# Fitting an antibody to the helices and loop of PatD

The site on PatD, a cyanobacterial heterocyst frequency control protein, mixes exposed hydrophobic side chains with acids, bases and a stretch of loop backbone. A binder must cover the greasy surface while giving new partners to the polar groups it takes out of water.

Target sequence: MLPPTHQKTYEKFKQSLVKLMEWQSEGQFSPKWGRDLSQLLLKAQTIFQFEVLVLDNEQLPPDLAYVLQSCETEIHKQLRLLLMDAHYLQSARHPETIHNRIELFRDRLSRLINDCHQLLQ

Starting antibody Fv: VH: EVQLVESGAEVVKPGASVKMSCKASGYTLTYRAMHWIKQTPGQGLEWIGAIYPLDGSTSYTQKFKVKATLTSDKSSSTAYMQLSSLTSEDSAVYFCARFDSDDDDFGWYWGQGTSVTVSS VL: DIVMTQSPASLTVSLGQRATISCRASKSLEIYDKIYLHWYQQRPGQPPKLLIYLLSNLQSGVPARFNGSGSGTDFTLNIHPVEEEDAATYYCQHRHRSFWTFGSGTKLEIK

Backbone model:
Amino acid sequence: MLPPTHQKTYEKFKQSLVKLMEWQSEGQFSPKWGRDLSQLLLKAQTIFQFEVLVLDNEQLPPDLAYVLQSCETEIHKQLRLLLMDAHYLQSARHPETIHNRIELFRDRLSRLINDCHQLLQ
Amino acid sequence: EVQLVESGAEVVKPGASVKMSCKASGYTLTYRAMHWIKQTPGQGLEWIGAIYPLDGSTSYTQKFKVKATLTSDKSSSTAYMQLSSLTSEDSAVYFCARFDSDDDDFGWYWGQGTSVTVSS
Amino acid sequence: DIVMTQSPASLTVSLGQRATISCRASKSLEIYDKIYLHWYQQRPGQPPKLLIYLLSNLQSGVPARFNGSGSGTDFTLNIHPVEEEDAATYYCQHRHRSFWTFGSGTKLEIK
Repeated sequence: MLPPTHQKTYEKFKQSLVKLMEWQSEGQFSPKWGRDLSQLLLKAQTIFQFEVLVLDNEQLPPDLAYVLQSCETEIHKQLRLLLMDAHYLQSARHPETIHNRIELFRDRLSRLINDCHQLLQ
Repeated sequence: EVQLVESGAEVVKPGASVKMSCKASGYTLTYRAMHWIKQTPGQGLEWIGAIYPLDGSTSYTQKFKVKATLTSDKSSSTAYMQLSSLTSEDSAVYFCARFDSDDDDFGWYWGQGTSVTVSS
Repeated sequence: DIVMTQSPASLTVSLGQRATISCRASKSLEIYDKIYLHWYQQRPGQPPKLLIYLLSNLQSGVPARFNGSGSGTDFTLNIHPVEEEDAATYYCQHRHRSFWTFGSGTKLEIK
């Protein structure tokens, strides 16, 4: 069970990813689409940097503190990879490569949203 | 424009206590911590501590654990700091600060400061 | 605990010249490949105002003449060209979880 501030913070973070998932599913690929994708990812990264990482885990039970540390590490990794995918899509030219990268991006984003959802249970 | 409004200046005697407030004005109540910072004339900024409004939990710099007590009232969006056993070393300006963000921007919001003067 | 030391404590710079302010941390400020070193400006009679976050990013509305840089535990705020409105005290700051640490401060005067 997360403390109230953690609960609200991770919910806000999850919702920024859900907004991104909804946004990307409605658009057609273009250079503008790729730039907008990157901007939405940067908003999610801002929430991670300035809100998630400022949560105080030191006074929590050791098992919960460990789980939260693992979540922070995983979120950092997945955000970095999502941003790399978005950067690649800004310069991609071949339809097959674009399609494959979009599918990898969607799969990664979906897993990250689910991980946040499991943490908030 | 100021979005955190602190209570007015205080002149108090040594040994007394003072309680100051920081009210979020024009905000929707946020779950993020309210931070308190001391500034002594001619000296730098010292972080006192923070209070989390959802459960009232607090963190303090060791120096201030006995001196300061942070509380909050969610219904009025107001955070409070009480300083006890006042000495001349407690004469300072005290700021509250909170991080906030929205869809378009983010930043740190600071109150205007509460001046406390401990005078015999 | 992290100790942050600024130098110089005070400097006077001619209008249009460069002001260089140093901040040294007692240990690494890196968290997940980002350096959590921020710079604040405090004009007389005002609360501090964020200028630069995460080492080198300008806060919205901050002019490009402000520049943050550094590596390891040594960080620098540069102001070039210095303008009259820059007369203020500058603080470096680190945040780790709920805890904040401020540098000792550097007063900038314009002549």

All structures and binding outcomes here come from computer prediction, and none is measured experimentally. Binder residues are labelled VH or VL and numbered sequentially along each chain, not by an antibody scheme. Each mutant is compared with the current lead, initially the starting design.

## CDR-L3 and the target loop

VL p.Arg97Lys replaces an arginine that hydrogen-bonds to the backbone of target Leu53 and Leu55, rests against Asp56 and forms a salt bridge with Glu72. The modelled interface deteriorates sharply, and the mutant is set aside. No reliable binding arrangement emerges. Lysine keeps the charge, so the likely loss is arginine's flat guanidinium group, which can donate hydrogen bonds in several directions.

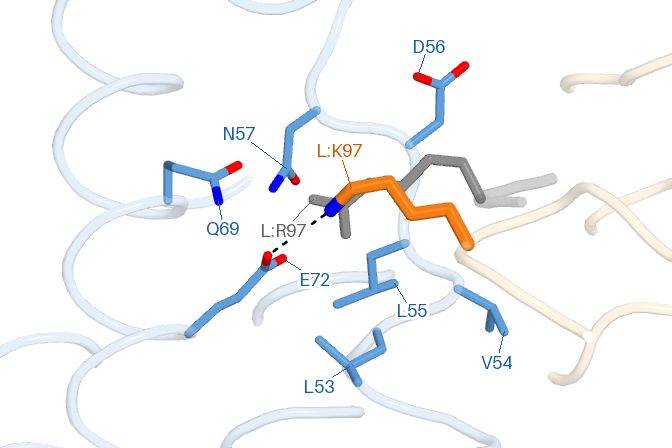
VL p.Arg97Lys is shown with the old side chain gray, the new one orange, and target residues including Leu53, Leu55 and Glu72 blue. Here and below, any dashes link polar atoms that lie close in one sampled model; a bond that most other predictions lack is treated as absent in the text.

VL p.Phe99Lys changes a residue with no consistent target contact. Predicted affinity is about the same, and the current lead stays. The lysine grazes target Glu58, while VH Ser59 loses its hydrogen bond to target Asp56. So marginal an approach between opposite charges probably offers little.

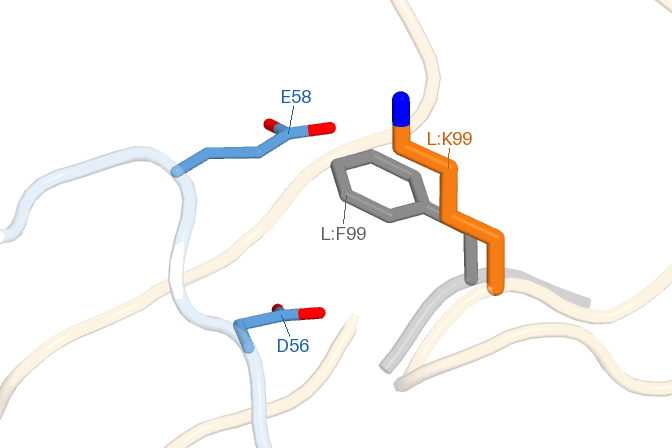
VL p.Phe99Lys is shown near target Asp56 and Glu58.

## CDR-H1 and CDR-L3

In CDR-H1, VH p.Tyr31Asn exchanges a tyrosine that lies against target Lys8 and hydrogen-bonds to Glu51. Predicted affinity falls steeply, so tyrosine stays. The complex cannot be modelled with confidence. Asparagine is polar too, but presumably lacks the ring's reach and packing surface.

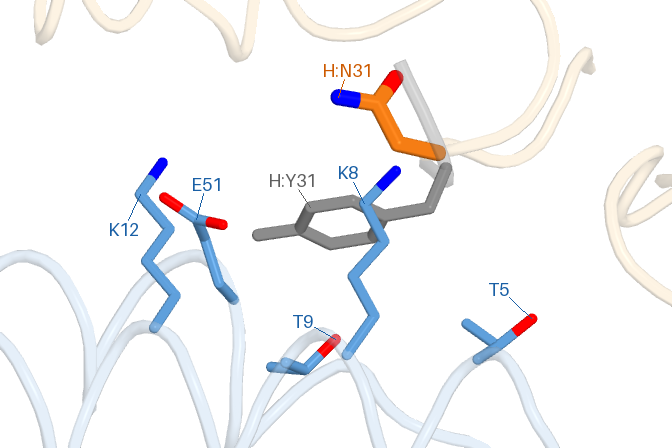
VH p.Tyr31Asn is shown with target Lys8, Lys12 and Glu51.

In CDR-L3, VL p.Ser98Gly alters a serine that hydrogen-bonds to target Asp56 and pairs backbone to backbone with Val54. The substitution is expected to hurt and is dropped. The backbone bond survives, but target Asp56 loses its bonds to both this position and VH Ser59, suggesting that the hydroxyl supports a small polar network.

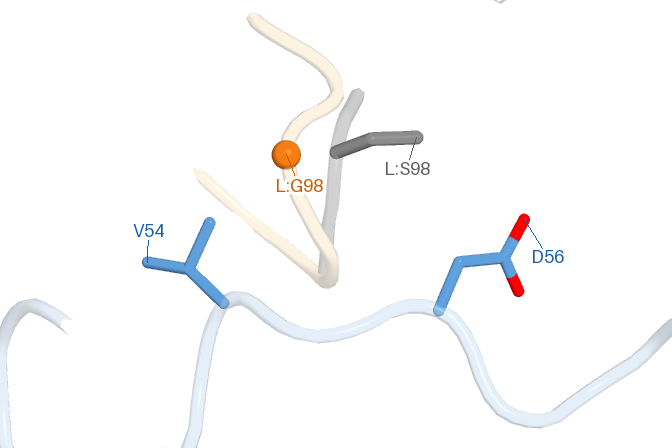
VL p.Ser98Gly is shown beside target Val54 and Asp56.

## CDR-H2 and CDR-H3 against the helices

VH p.Leu54Val + p.Asp55Met changes neighbours in CDR-H2: the leucine contacts target Pro4 and Lys8, and the aspartate just brushes Pro4. The predicted effect is strongly negative, and neither is kept. The antibody has no dependable placement. Shorter reach at 54 or lost polarity at 55 could be responsible, but the pair cannot separate them.

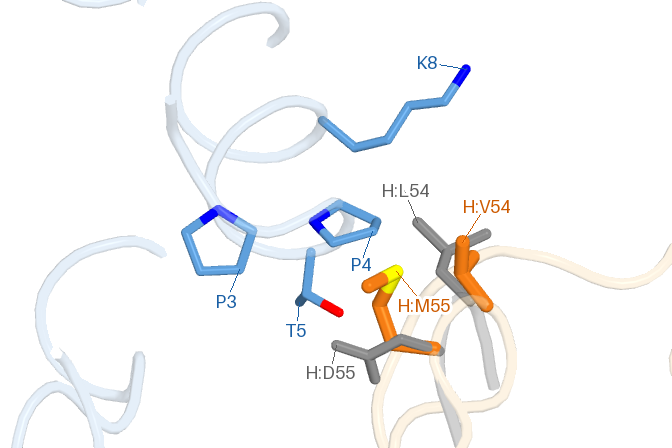
VH p.Leu54Val + p.Asp55Met is overlaid on the current lead's pose near target Pro4, Thr5 and Lys8.

In CDR-H3, VH p.Phe106Val replaces a ring seated against target Thr46 and Phe50. This is predicted to diminish binding greatly, so phenylalanine remains. Valine still touches Thr46 but misses Phe50, which points to the value of contact between the aromatic rings.

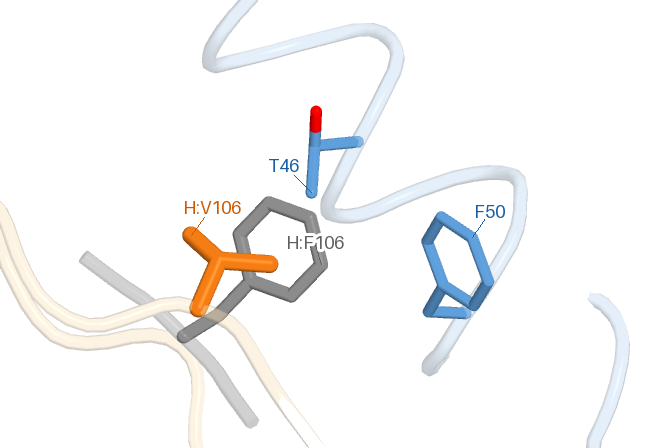
VH p.Phe106Val is shown with target Thr46 and Phe50.

## The VL side of the interface

VL p.Tyr36Trp enlarges a CDR-L1 residue that only skims target Gln49 and Leu53. The modelled interface improves, and this mutant becomes the current lead. Tryptophan settles against target Gln49, Leu53 and Val54, its larger ring probably filling space that tyrosine leaves open.

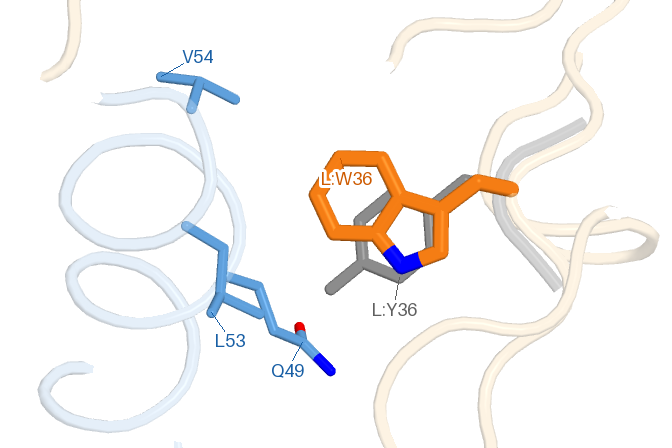
VL p.Tyr36Trp is shown with target Gln49, Leu53 and Val54.

VL p.Lys34Asn + p.Arg97Lys changes a lysine at the fringe of target Gln49, along with the arginine that engages the target's loop backbone and Glu72. Predicted affinity falls a long way, and both are discarded. The binding arrangement is uncertain. The substitution at 97 was enough to do this earlier, so the effect of VL Asn34 remains unknown.

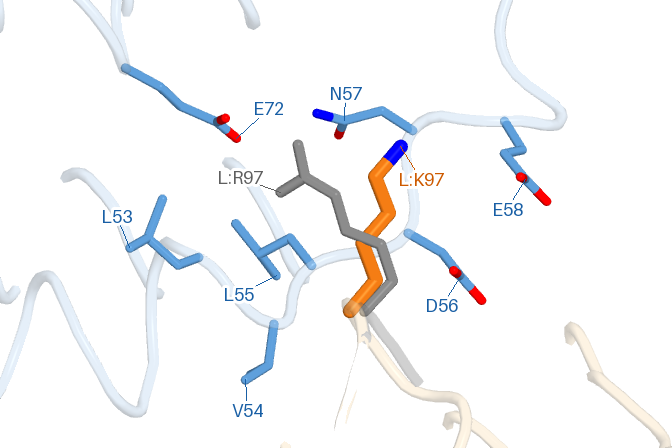
VL p.Arg97Lys from this mutant is overlaid on the current lead's pose near target Leu53, Leu55 and Glu72.

## CDR-H1 and the VL loops

VH p.Thr30Asp introduces an acid where threonine has no lasting target contact. The predicted effect is positive, and the substitution joins VL Trp36 in the current lead. Aspartate makes no steady contact either, but its surroundings shift. VH Tyr31 gains a hydrogen bond to target Lys12, and VH Asp55 bonds to the backbone and side chain of target Thr5. Meanwhile, target Glu51 loses its salt bridge with VH Arg32 and its packing with that arginine and VH Phe99. The benefit seems indirect, and the contacts do not settle its cause.

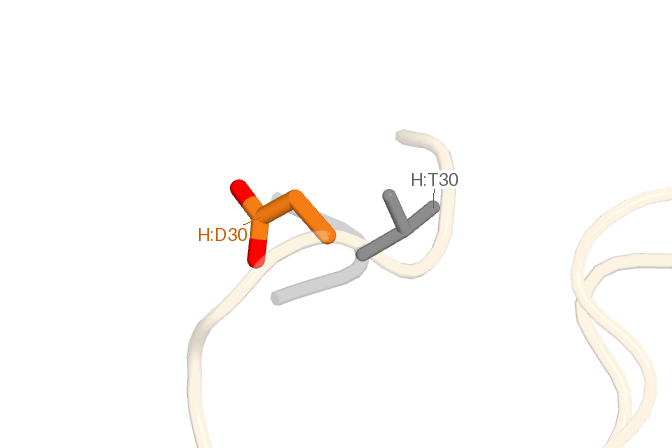
VH p.Thr30Asp is shown with no target residue close enough to draw.

In CDR-L1, VL p.Tyr32His replaces a tyrosine nestled among target Leu53, Glu72, Thr73 and His76, with hydrogen bonds to Gln69 and Thr73. It is expected to hurt badly and is not retained. No trustworthy complex results. The smaller histidine probably cannot cover the same surface and reach the same polar partners.

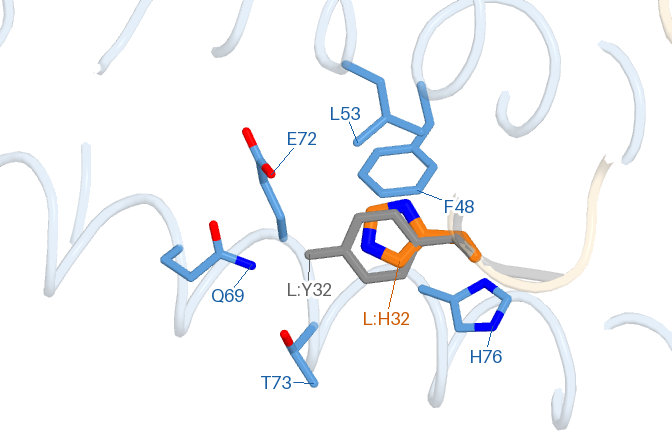
VL p.Tyr32His is overlaid on the current lead's pose among target Leu53, Gln69, Glu72, Thr73 and His76.

VH p.Arg32Val removes a positive charge lying near the like charge of target Lys12. Predicted affinity hardly moves, leaving the current lead in place. Valine grazes target Glu51, VH Tyr31 gains packing with target Lys12, and VH Phe99 regains it with Glu51. However, VH Ser101 stops packing against target Glu51, and VH Asp103 loses its packing and salt bridge with target Lys43. These losses may cancel any relief from repulsion.

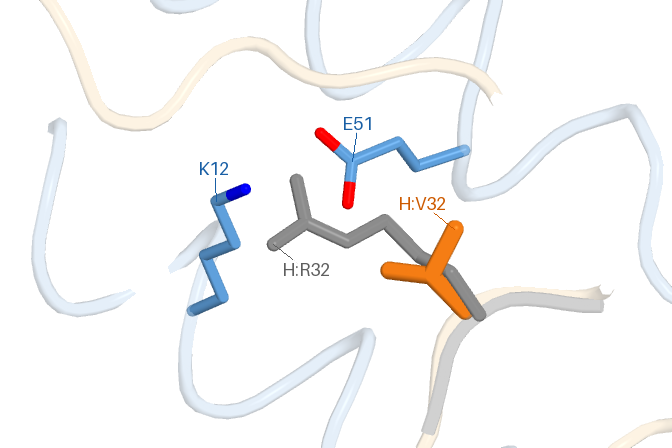
VH p.Arg32Val is shown near target Lys12 and Glu51.

VH p.Arg32Gln + VL p.Arg95Gln replaces that same arginine near target Lys12 and a CDR-L3 arginine resting on target Val54. Together they are predicted to boost binding, and both enter the current lead. VH Gln32 hydrogen-bonds to target Glu51, while VL Gln95 keeps the Val54 contact. VH Phe99 regains packing with target Glu51, and VH Asp103 forms a salt bridge with target Lys19. In exchange, target Lys12 loses its bonds to VH Tyr31 and VH Asp102, and Glu51 its packing with VH Ser101. Glutamine at VH 32 may ease repulsion while offering a hydrogen bond that valine cannot, but neither substitution can be credited alone.

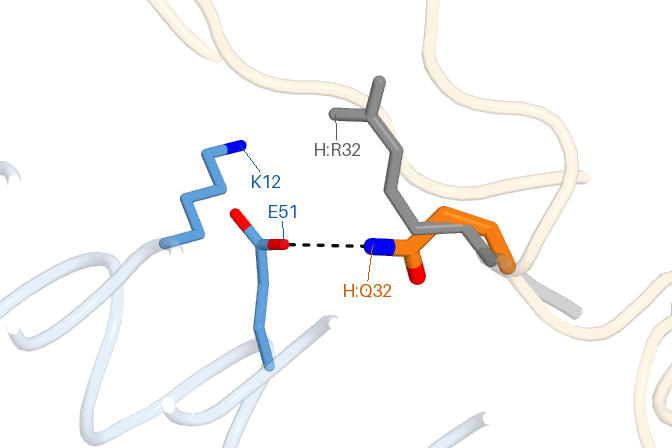
VH p.Arg32Gln is shown near target Lys12 and Glu51.

## CDR-H2 and the N-terminal helix

VH p.Leu54Phe enlarges a leucine that now leans on target Pro4. The predicted effect is roughly neutral, so leucine stays. Phenylalanine reaches both Pro4 and Lys8, VH Tyr31 recovers its bond to target Lys12, and VH Tyr52 meets target Leu55. The contacts do not explain why these additions bring no clear gain.

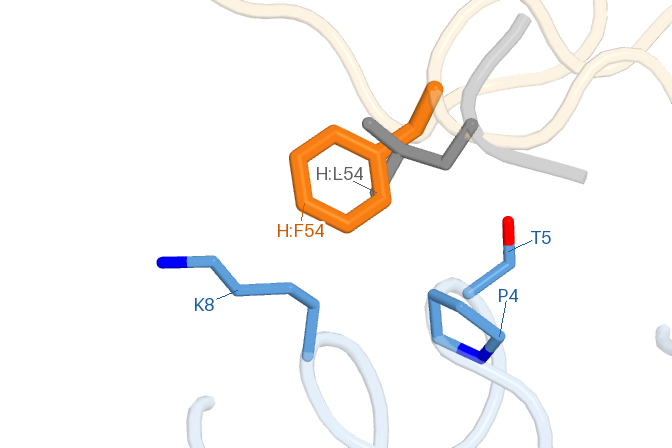
VH p.Leu54Phe is shown with target Pro4, Thr5 and Lys8.

VH p.Asp55Asn neutralizes the aspartate bonded to the backbone and side chain of target Thr5. Predicted affinity holds about level, and aspartate is retained. Asparagine keeps the side-chain bond and trades the backbone bond for packing against target Pro4, suggesting that the charge is dispensable.

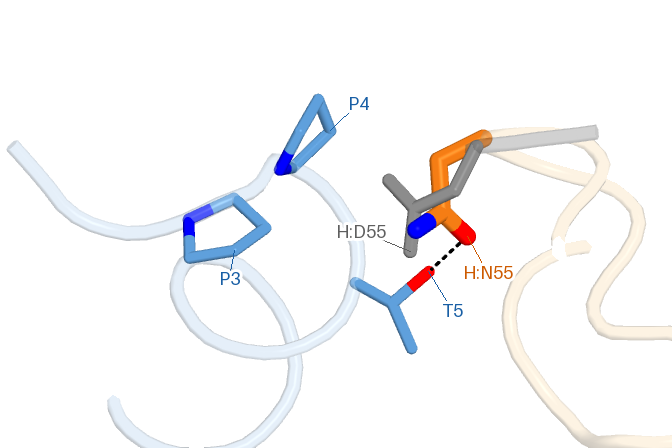
VH p.Asp55Asn is shown beside target Pro3, Pro4 and Thr5.

## CDR-L3 and the loop backbone

VL p.Arg97Ile puts a hydrophobic side chain in place of the arginine linking target Glu72 with the backbone of Leu53 and Leu55. The modelled interface deteriorates severely, and arginine stays. Isoleucine lies against target Val54 but makes none of those polar links. VH Asp55 also loses its bond to the target Thr5 backbone, VH Phe106 its packing with target Phe50, and VL Trp36 its packing with target Leu53. Taken with the lysine result, this suggests that arginine's bonding geometry helps position the whole antibody.

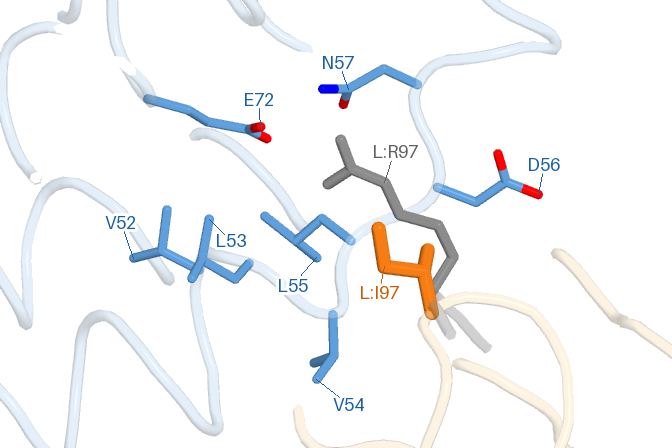
VL p.Arg97Ile is shown with target Leu53, Val54, Leu55 and Glu72.

## The whole interface

The best design carries VH p.Thr30Asp + p.Arg32Gln and VL p.Tyr36Trp + p.Arg95Gln. Its modelled interface is confident and greatly improved over the start.

Final sequence: VH: EVQLVESGAEVVKPGASVKMSCKASGYTLDYQAMHWIKQTPGQGLEWIGAIYPLDGSTSYTQKFKVKATLTSDKSSSTAYMQLSSLTSEDSAVYFCARFDSDDDDFGWYWGQGTSVTVSS VL: DIVMTQSPASLTVSLGQRATISCRASKSLEIYDKIWLHWYQQRPGQPPKLLIYLLSNLQSGVPARFNGSGSGTDFTLNIHPVEEEDAATYYCQHQHRSFWTFGSGTKLEIK

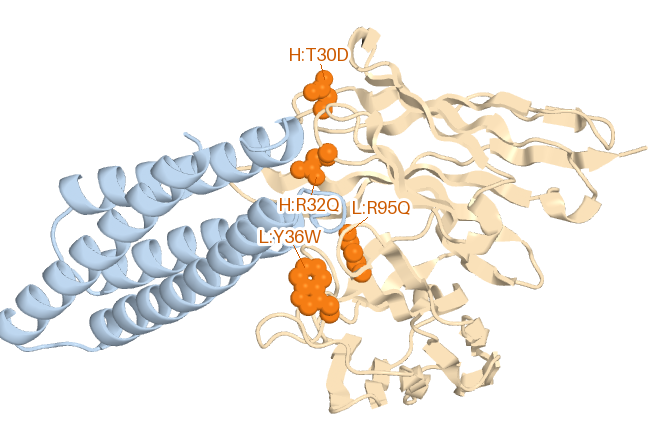
The final complex is shown with the target pale blue, the binder pale orange and the side chains that differ from the start as orange spheres.

The predictions favor large aromatics over the target's hydrophobic surface: VH Phe106 against Thr46 and Phe50, and VL Trp36 across Gln49, Phe50, Leu53 and Val54. They also favor tyrosine at VL 32, by target Thr73 and His76, and at VH 31, against target Lys8.

For polar contacts, they favor VL Arg97 bridging the target's loop backbone and Glu72, with the hydroxyl of VL Ser98 serving target Asp56. Aspartate at VH 30 appears to help indirectly, and the glutamines at VH 32 and VL 95 are supported as a pair. VH 54 accepts leucine or phenylalanine, and VH 55 aspartate or asparagine.

The predictions argue against shrinking the key aromatics, removing the VL Ser98 side chain, combining VH Val54 with VH Met55, or expecting charge or hydrophobic bulk alone to stand in for VL Arg97.